I-CreI is a homing endonuclease from Chlamydomonas reinhardtii that recognizes and cuts a long DNA sequence. The site in question ran from a stretch of its β-sheet, across nearby loops, to a group of helical residues.

Target sequence: MNTKYNKEFLLYLAGFVDGDGSIIAQIKPNQSYKFKHQLSLTFQVTQKTQRRWFLDKLVDEIGVGYVRDRGSVSDYILSEIKPLHNFLTQLQPFLKLKQKQANLVLKIIEQLPSAKESPDKFLEVCTWVDQIAALNDSKTRKTTSETVRAVLDSLSEKKKSSP

Starting 70-residue minibinder: MTEEQKRILEHLEVMRANNKSAIALTEEAMADAKRMPSPNSPAVYDILDAILDKLRGEAELLSEAEYLVE

The two are predicted to dock like this:
């Protein structure tokens, strides 16, 4: 999935994303993961549902992602890792307000393999999620890198106590 | 690429195709639920919407698995 986007499209979209887009990283508790957390990365554009046609057009133009309704508001969502990396790599040079968030998401994606192998590396990557949240002025986060640290410390104590 | 990696990617390809089919069927069922002549139409729609959310979460997990295998 290595779509090459037209520069005129990227220039327009970057300006729009700086205003009405979101580049989001979350730490989601999930017992199925080795470190008990999923890292979830999302590019999102929100509009009133009456303008959903614009978001549907983004699905066609970006070639991946989907649109989700939540009442009077709709979202274009892209969370698939390879397409997200390809899209943000191309969009990032034109972003002015959200360039740092885009670069942090790209960095997280690139370090995912090593982050899955080491709790210390996983925690380091989680601090990059914290930085994205701070840049987005997120005030009500439930799971942070410190939340993850507490869980991982608890897992380490259980291993030391095992016979 | 090892034989195990190739086999995993082949399985994931089938899983992604099944996931895409399930999403499409769920979206069709949601459209049908909106037209359902029943007081339960909103509840059925909401349940299908929750299923769709889980299927899209699965798509995200499949994408991550593919990335890590490669």
């Amino acid at each position: 999935m290595n779509t090459k986007y037209n520069k005129e499209f990227l220039l327009y979209l970057a300006g729009f994303v700086d205003g009405d887009g979101s580049i989001i990283a979350q730490i989601k508790p999930n017992q199925s993961y080795k470190f008990k957390h999923q890292l979830s990365l999302t590019f999102q554009v929100t509009q009133k549902t009456q303008r959903r046609w614009f978001l549907d057009k983004l699905v066609d133009e970006i070639g991946v992602g989907y649109v989700r309704d939540r009442g009077s508001v709709s979202d274009y969502i892209l969370s698939e890792i390879k397409p997200l990396h390809n899209f943000l790599t191309q969009l990032q040079p034109f972003l002015k307000l959200k360039q740092k968030q885009a670069n942090l998401v790209l960095k997280i994606i690139e370090q995912l393999p090593s982050a899955k192998e080491s709790p210390d590396k996983f925690l380091e990557v989680c601090t990059w999620v914290d930085q994205i949240a701070a840049l987005n002025d997120s005030k009500t986060r439930k799971t942070t890198s410190e939340t993850v640290r507490a869980v991982l410390d608890s897992l380490s104590e259980k291993k030391k106590s095992s016979p | 690429m090892t034989e195990e990696q190739k086999r995993i990617l082949e399985h994931l390809e089938v899983m992604r195709a099944n996931n895409k089919s399930a999403i499409a069927l769920t979206e069709e069922a949601m459209a049908d639920a909106k037209r359902m002549p029943s007081p339960n139409s909103p509840a059925v729609y909401d349940i299908l919407d929750a299923i769709l959310d889980k299927l899209r979460g699965e798509a995200e997990l499949l994408s991550e698995a593919e990335y890590l295998v490669e």

The starting binder engaged mainly through its second helix. Its R56 lay against target Y66, E60 hydrogen-bonded to target Q38 and S40, and L61 and E64 met target Y33. Further along, binder S63 sat by target E80 and I81, while Y67 and L68 covered the target's helical patch. Binder R16, on the first helix, formed a salt bridge with target E80.

All structures and effects on binding described here came from computation, not from experiments. Each candidate was built on, and compared with, the best design up to that point, which I call the template.

## Candidate 1: L68→Y + E70→R

The predicted effect of L68→Y + E70→R on binding was severely detrimental. Binder L68 had rested against target L112, P113 and K116, and E70, just past the helix, had paired with target K82. The variant could not be placed reliably, so its contacts were unknown. A bulky tyrosine may have crowded the patch, and arginine may have repelled K82, but the two were not tested separately.

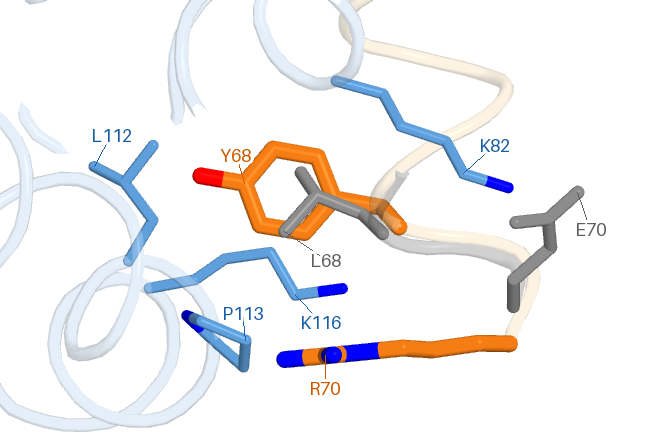
L68→Y + E70→R by target K82, L112, P113 and K116, with old side chains in gray, new ones in orange and target residues in blue. Dashes in these pictures mark polar contacts in a single prediction; a bond that most other predictions lack is treated as absent in the text.

## Candidate 2: R56→H

With R56→H in the binder, the complex was predicted to be more stable. Both side chains lay against target Y66, so the contacts alone did not explain the gain. A compact ring may have suited the tyrosine better than a long, flexible chain carrying positive charge near target R68. H56 went into the template.

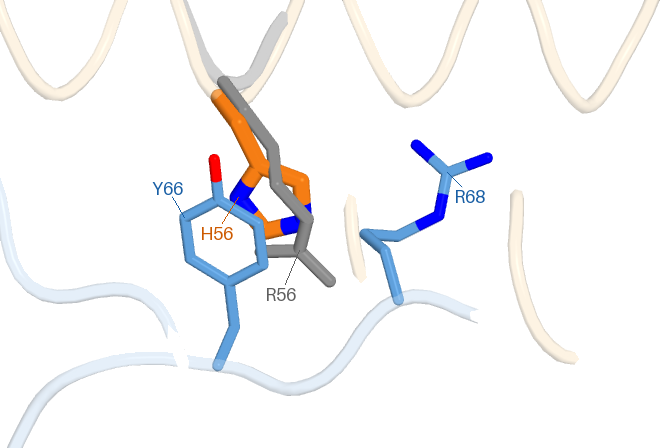
R56→H beside target Y66 and R68.

## Candidate 3: A59→R

Binding-wise, the A59→R variant was modelled as essentially unchanged. Binder A59 had only grazed target E80, whereas arginine lay along it and formed a salt bridge. Exposed ion pairs often gain little once the costs of shedding water and ordering a long side chain are paid, which may have applied here. The template kept A59.

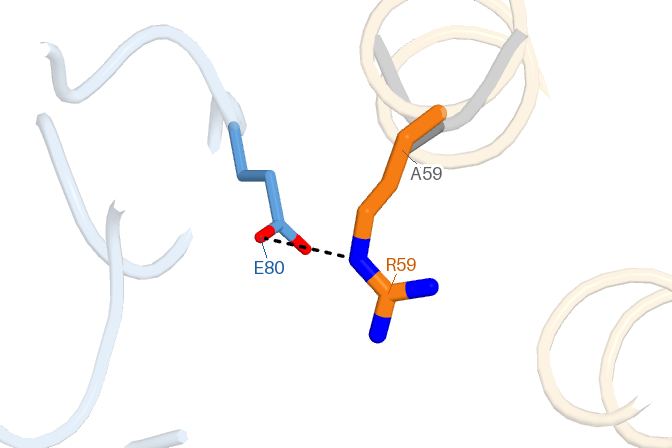
A59→R next to target E80.

## Candidate 4: H56→T

H56→T was expected to make the binder less potent at binding the target. Threonine still touched target Y66, as arginine and histidine had. It probably offered the ring less surface than histidine did, and its β-branched shape is less comfortable in a helix. H56 stayed.

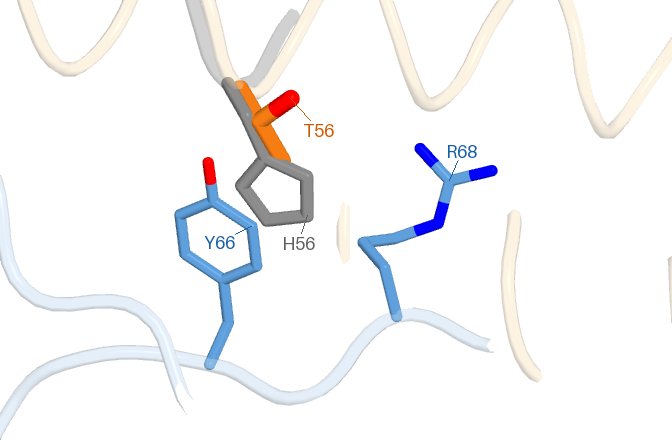
H56→T near target Y66 and R68.

## Candidate 5: E64→I

E64→I weakened predicted binding. Binder E64 had hydrogen-bonded to target Y33, formed a salt bridge with K116 and touched I81. Isoleucine kept only the I81 contact. Binder L61 also came away from target Y33, and binder L52 from target R68. Hydrophobic contact apparently could not replace what the carboxylate did.

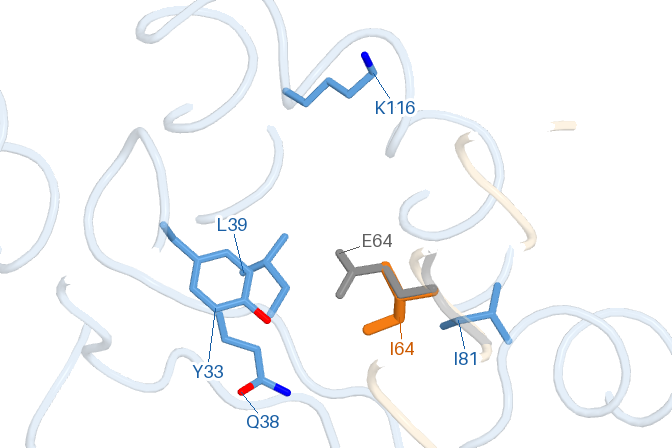
E64→I among target Y33, I81 and K116.

## Candidate 6: S63→A + E64→I

Introducing S63→A + E64→I sharply decreased the binder's computed affinity, and the model found no dependable bound arrangement. In the template, binder S63 had touched target E80 and hydrogen-bonded to the backbone of I81. Since E64→I alone had done less damage, removing the serine hydroxyl probably added to the loss, although S63→A was never tried by itself.

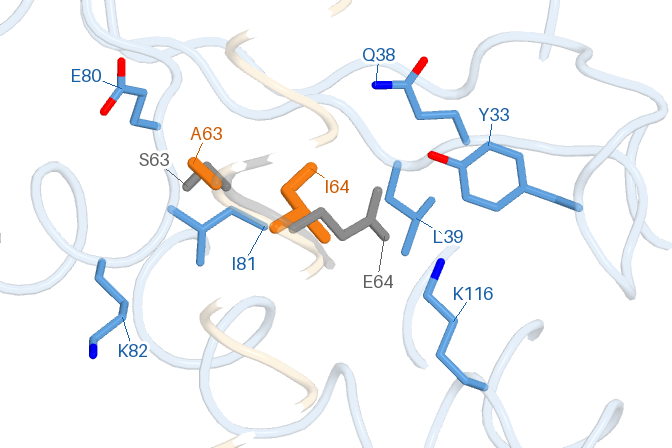
S63→A + E64→I, laid onto the template's pose, near target Y33, E80, I81 and K116.

## Candidate 7: E64→R

The effect of E64→R on modelled binding was strongly unfavorable. Arginine touched target I81 and hydrogen-bonded to the backbone of L39, but lost the links to Y33 and K116. Binder S63 gained a bond to the backbone of target K82, while binder E60 lost its bonds to target Q38 and S40, and binder L52 left target R68. Reversing the charge near K116 plausibly unsettled the whole helix, and the new backbone bonds did not compensate.

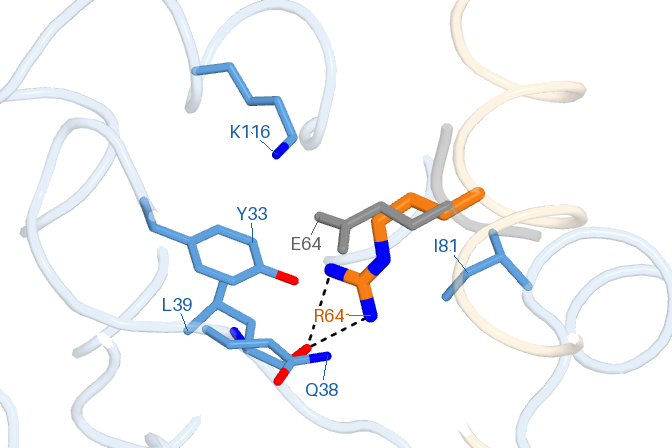
E64→R with target Y33, Q38, L39, I81 and K116.

## Candidate 8: D53→E + E60→A

Once the binder carried D53→E + E60→A, the computed complex was less stable. Binder position 53 kept its salt bridge with target R68. Alanine at 60 still touched target S79 but could not hydrogen-bond to Q38 or S40. Binder D49 and L52 also lost target R68, and L61 lost target Y33. The missing E60 bonds were a likely cause, though the longer E53 could have disturbed its neighbors.

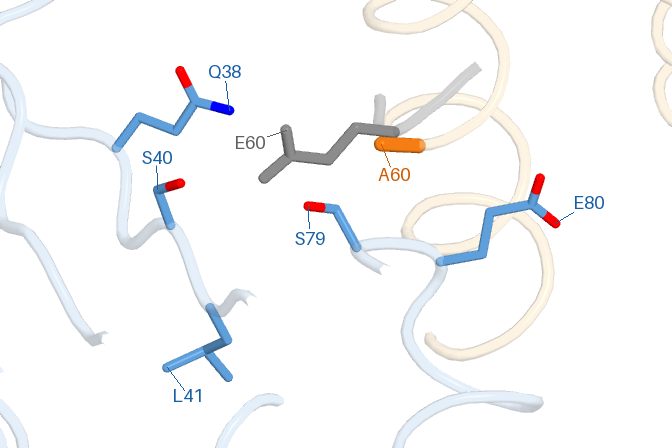
E60→A facing target Q38, S40 and S79.

## Candidate 9: E64→A

In predicted binding, the E64→A variant was impaired. Alanine made only glancing contact with target I81 and none with Y33 or K116. The bond from binder E60 to target Q38 disappeared, as did the contacts of binder D49 and L52 with target R68. With small, hydrophobic and positive replacements all doing worse, the glutamate's own polar interactions seemed to be what mattered.

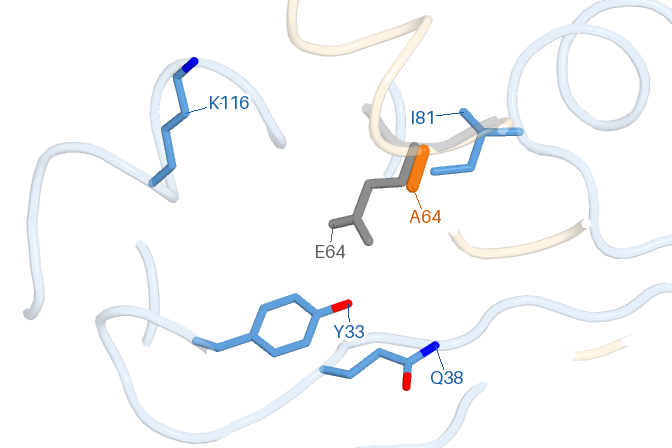
E64→A near target Y33, I81 and K116.

## Candidate 10: E60→H + S63→Q

E60→H + S63→Q was predicted to leave the binder far less potent than the template. No trustworthy placement emerged, so the new contacts could not be read. The pair altered both the binder carboxylate that bonded to target Q38 and S40 and the small serine that reached the backbone of target I81. Either change could have spoiled the fit.

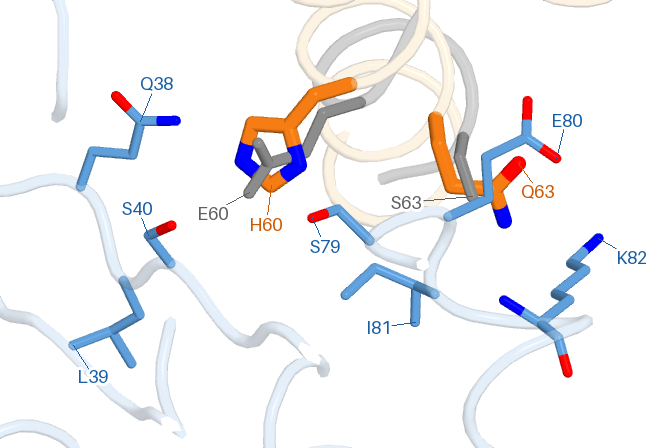
E60→H + S63→Q by target Q38, S40, E80 and I81.

## Candidate 11: S63→Y

S63→Y greatly weakened binding in the model. Tyrosine touched target E80 and P83 but gave up the hydrogen bond to the I81 backbone, and binder L52 lost target R68. Every candidate that replaced S63 fared badly, and this one isolated the position. It suggested that a small hydroxyl-bearing residue suited this close approach to the target's main chain.

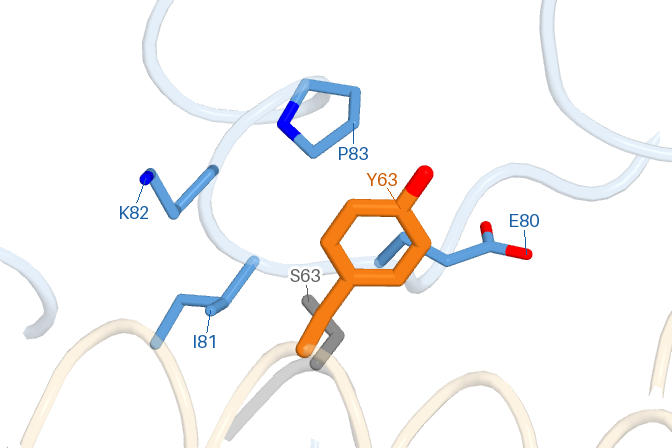
S63→Y beside target E80, I81, K82 and P83.

## Candidate 12: D49→P + L68→A

Putting D49→P + L68→A into the binder lowered its expected affinity. Proline lost the aspartate's salt bridge with target R68, and binder L52 and D53 let go of that arginine too. At the other end, alanine only brushed target K116, where leucine had also covered L112 and P113. Binder L61 lost target Y33 as well. Proline may have distorted the helix and alanine may have left a gap, but their shares of the loss were unknown.

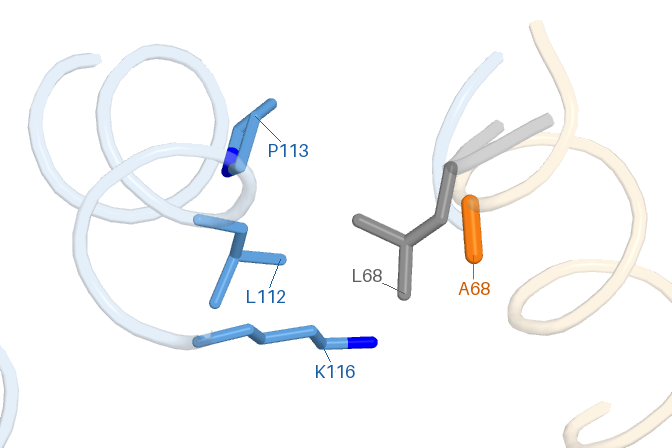
L68→A opposite target L112, P113 and K116.

## Candidate 13: E60→D

The computed effect of E60→D on binding was detrimental. Aspartate kept the negative charge and the contact with target S79, yet made no hydrogen bond to Q38 or S40. Being one methylene shorter, it probably could not reach them, so charge alone did not seem to be enough.

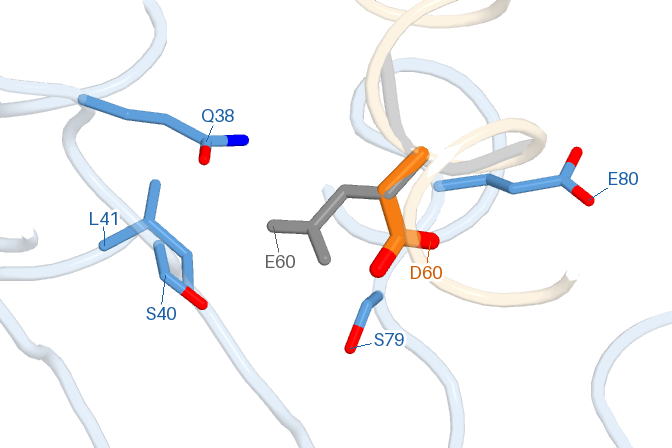
E60→D by target Q38, S40 and S79.

## Candidate 14: E60→I

With E60→I, the complex was expected to be less stable. Isoleucine also touched target S79 without bonding to Q38 or S40. Binder E64 no longer rested against target Y33, nor binder L52 against target R68. Together with the aspartate result, this suggested that position 60 needed both reach and a hydrogen-bonding tip.

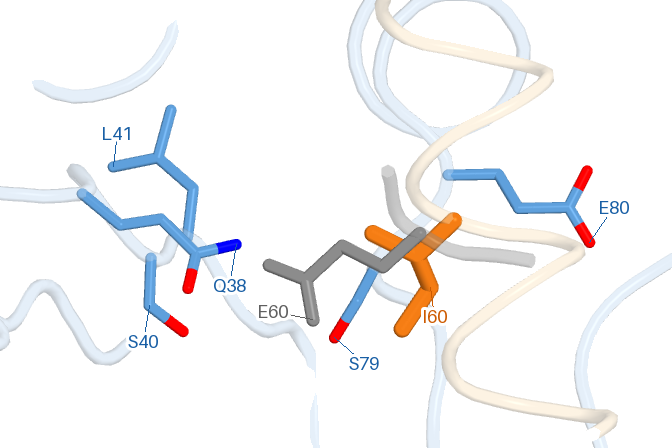
E60→I facing target Q38, S40 and S79.

## Candidate 15: L61→Q

For predicted binding, the L61→Q variant was an improvement. Binder L61 had simply leaned on target Y33, whereas glutamine hydrogen-bonded to it. An amide may have suited this loop tyrosine better than a purely hydrophobic side chain. The gain came even though binder E60 lost its bond to target Q38 and E64 its contact with target I81. Q61 joined H56 in the template.

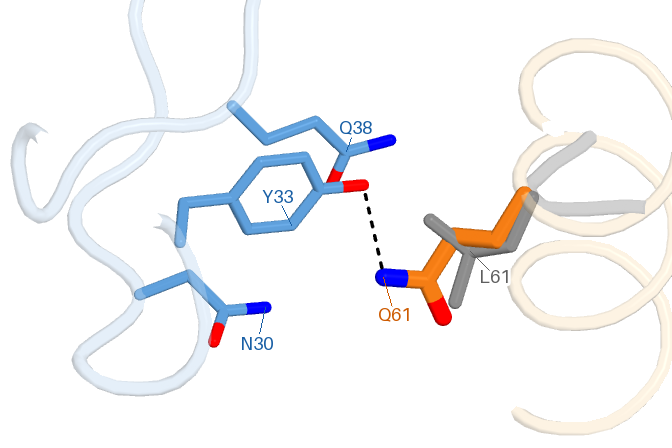
L61→Q near target N30, Y33 and Q38.

## Candidate 16: R16→K + A59→R

R16→K + A59→R made the binder more potent than the template, according to the prediction. Binder R16 had paired with target E80, but K16 made no lasting target contact. R59, previously an alanine standing clear of the target, now lay against E80 and supplied the salt bridge. Binder E60 regained its bond to target Q38, and E70 settled against target K82.

A59→R alone had been neutral, perhaps because R16 already served E80. However, R16→K was never tested alone and the template had since acquired Q61, so neither mutation could be singled out. Both were carried forward.

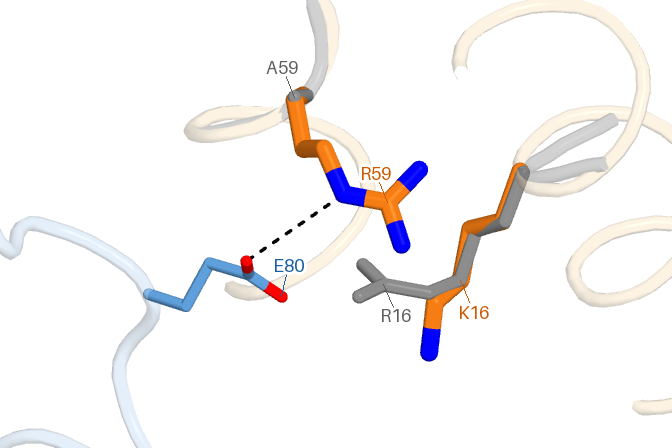
R16→K + A59→R with target E80.

## Candidate 17: I23→V

I23→V reduced modelled binding. Neither residue at this first-helix position made sustained contact with the target, yet binder D49, L52 and D53 all lost target R68. The effect was presumably indirect, with the smaller valine perhaps changing how the first helix supported the second. I23 was retained.

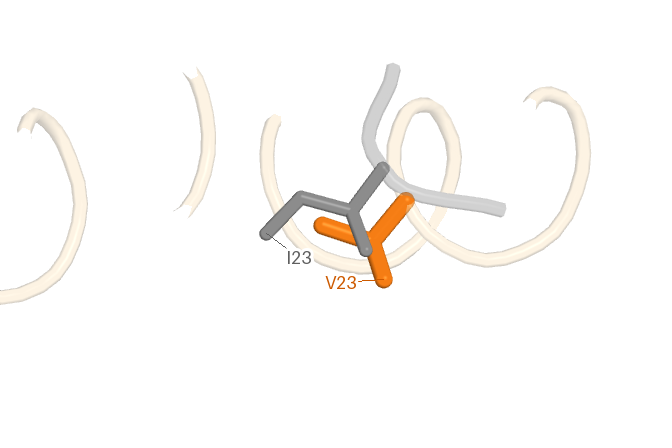
I23→V, with no target residue close enough to be drawn.

## Candidate 18: S21→R

Introducing S21→R left the binder's predicted affinity about the same. Neither serine nor arginine at this first-helix position engaged the target, so the added charge apparently had no partner there. The template kept S21.

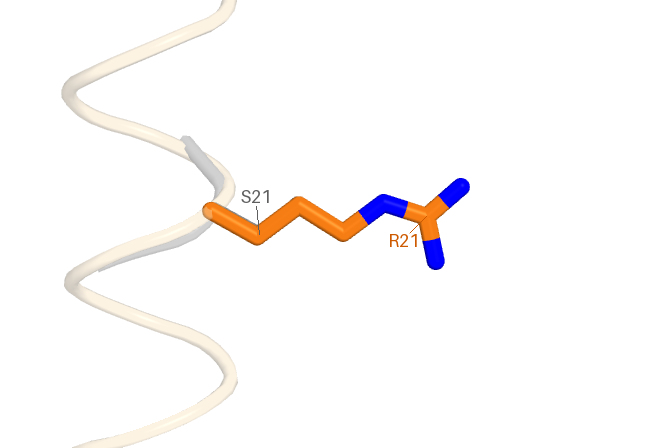
S21→R, with no target residue near enough to show.

## The final design

Candidate 16 was the best overall. It carried R16→K + R56→H + A59→R + L61→Q and was predicted to bind far better than the starting design, with a confidently modelled interface.

Final sequence: MTEEQKRILEHLEVMKANNKSAIALTEEAMADAKRMPSPNSPAVYDILDAILDKLHGEREQLSEAEYLVE

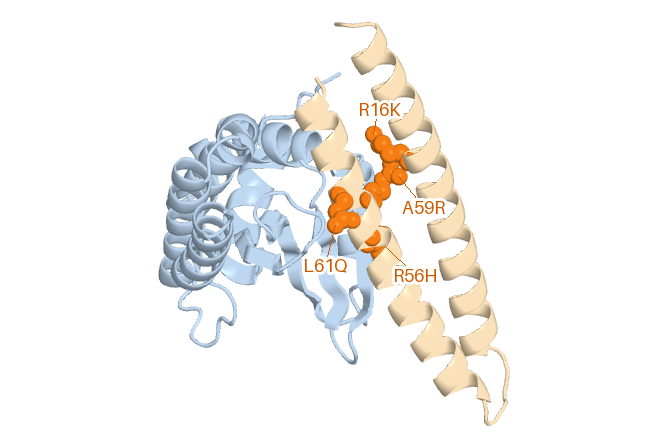
The final complex, with the target in pale blue, the binder in pale orange and the side chains that differ from the start as orange spheres.

## What the target wanted

The predictions favored a helix with a polar center. Binder position 60 needed a glutamate long enough to reach target Q38 and S40, position 63 a small serine for the I81 backbone, and position 64 a glutamate for Y33 and K116. Histidine was the best residue tried against target Y66, at binder position 56. Glutamine beat leucine at 61, although its bond to target Y33 was not evident in the final model. Arginine at 59, facing target E80, was favored when accompanied by K16 and Q61.

At one end of the helix, binder D49, L52 and D53 held target R68. At the other, Y67 covered target I81, K82, I109, L112 and P113 and bonded to the I109 backbone, L68 met L112, P113 and K116, and E70 paired with K82. These binder positions were varied only in pairs or not at all, so the case for acids opposite the basic residues and hydrophobic side chains on the helical patch was less direct.

The predictions argued against shortening E60 or making it hydrophobic, removing or reversing the charge of E64, adding bulk at 63, and trimming I23, even though it lay away from the interface.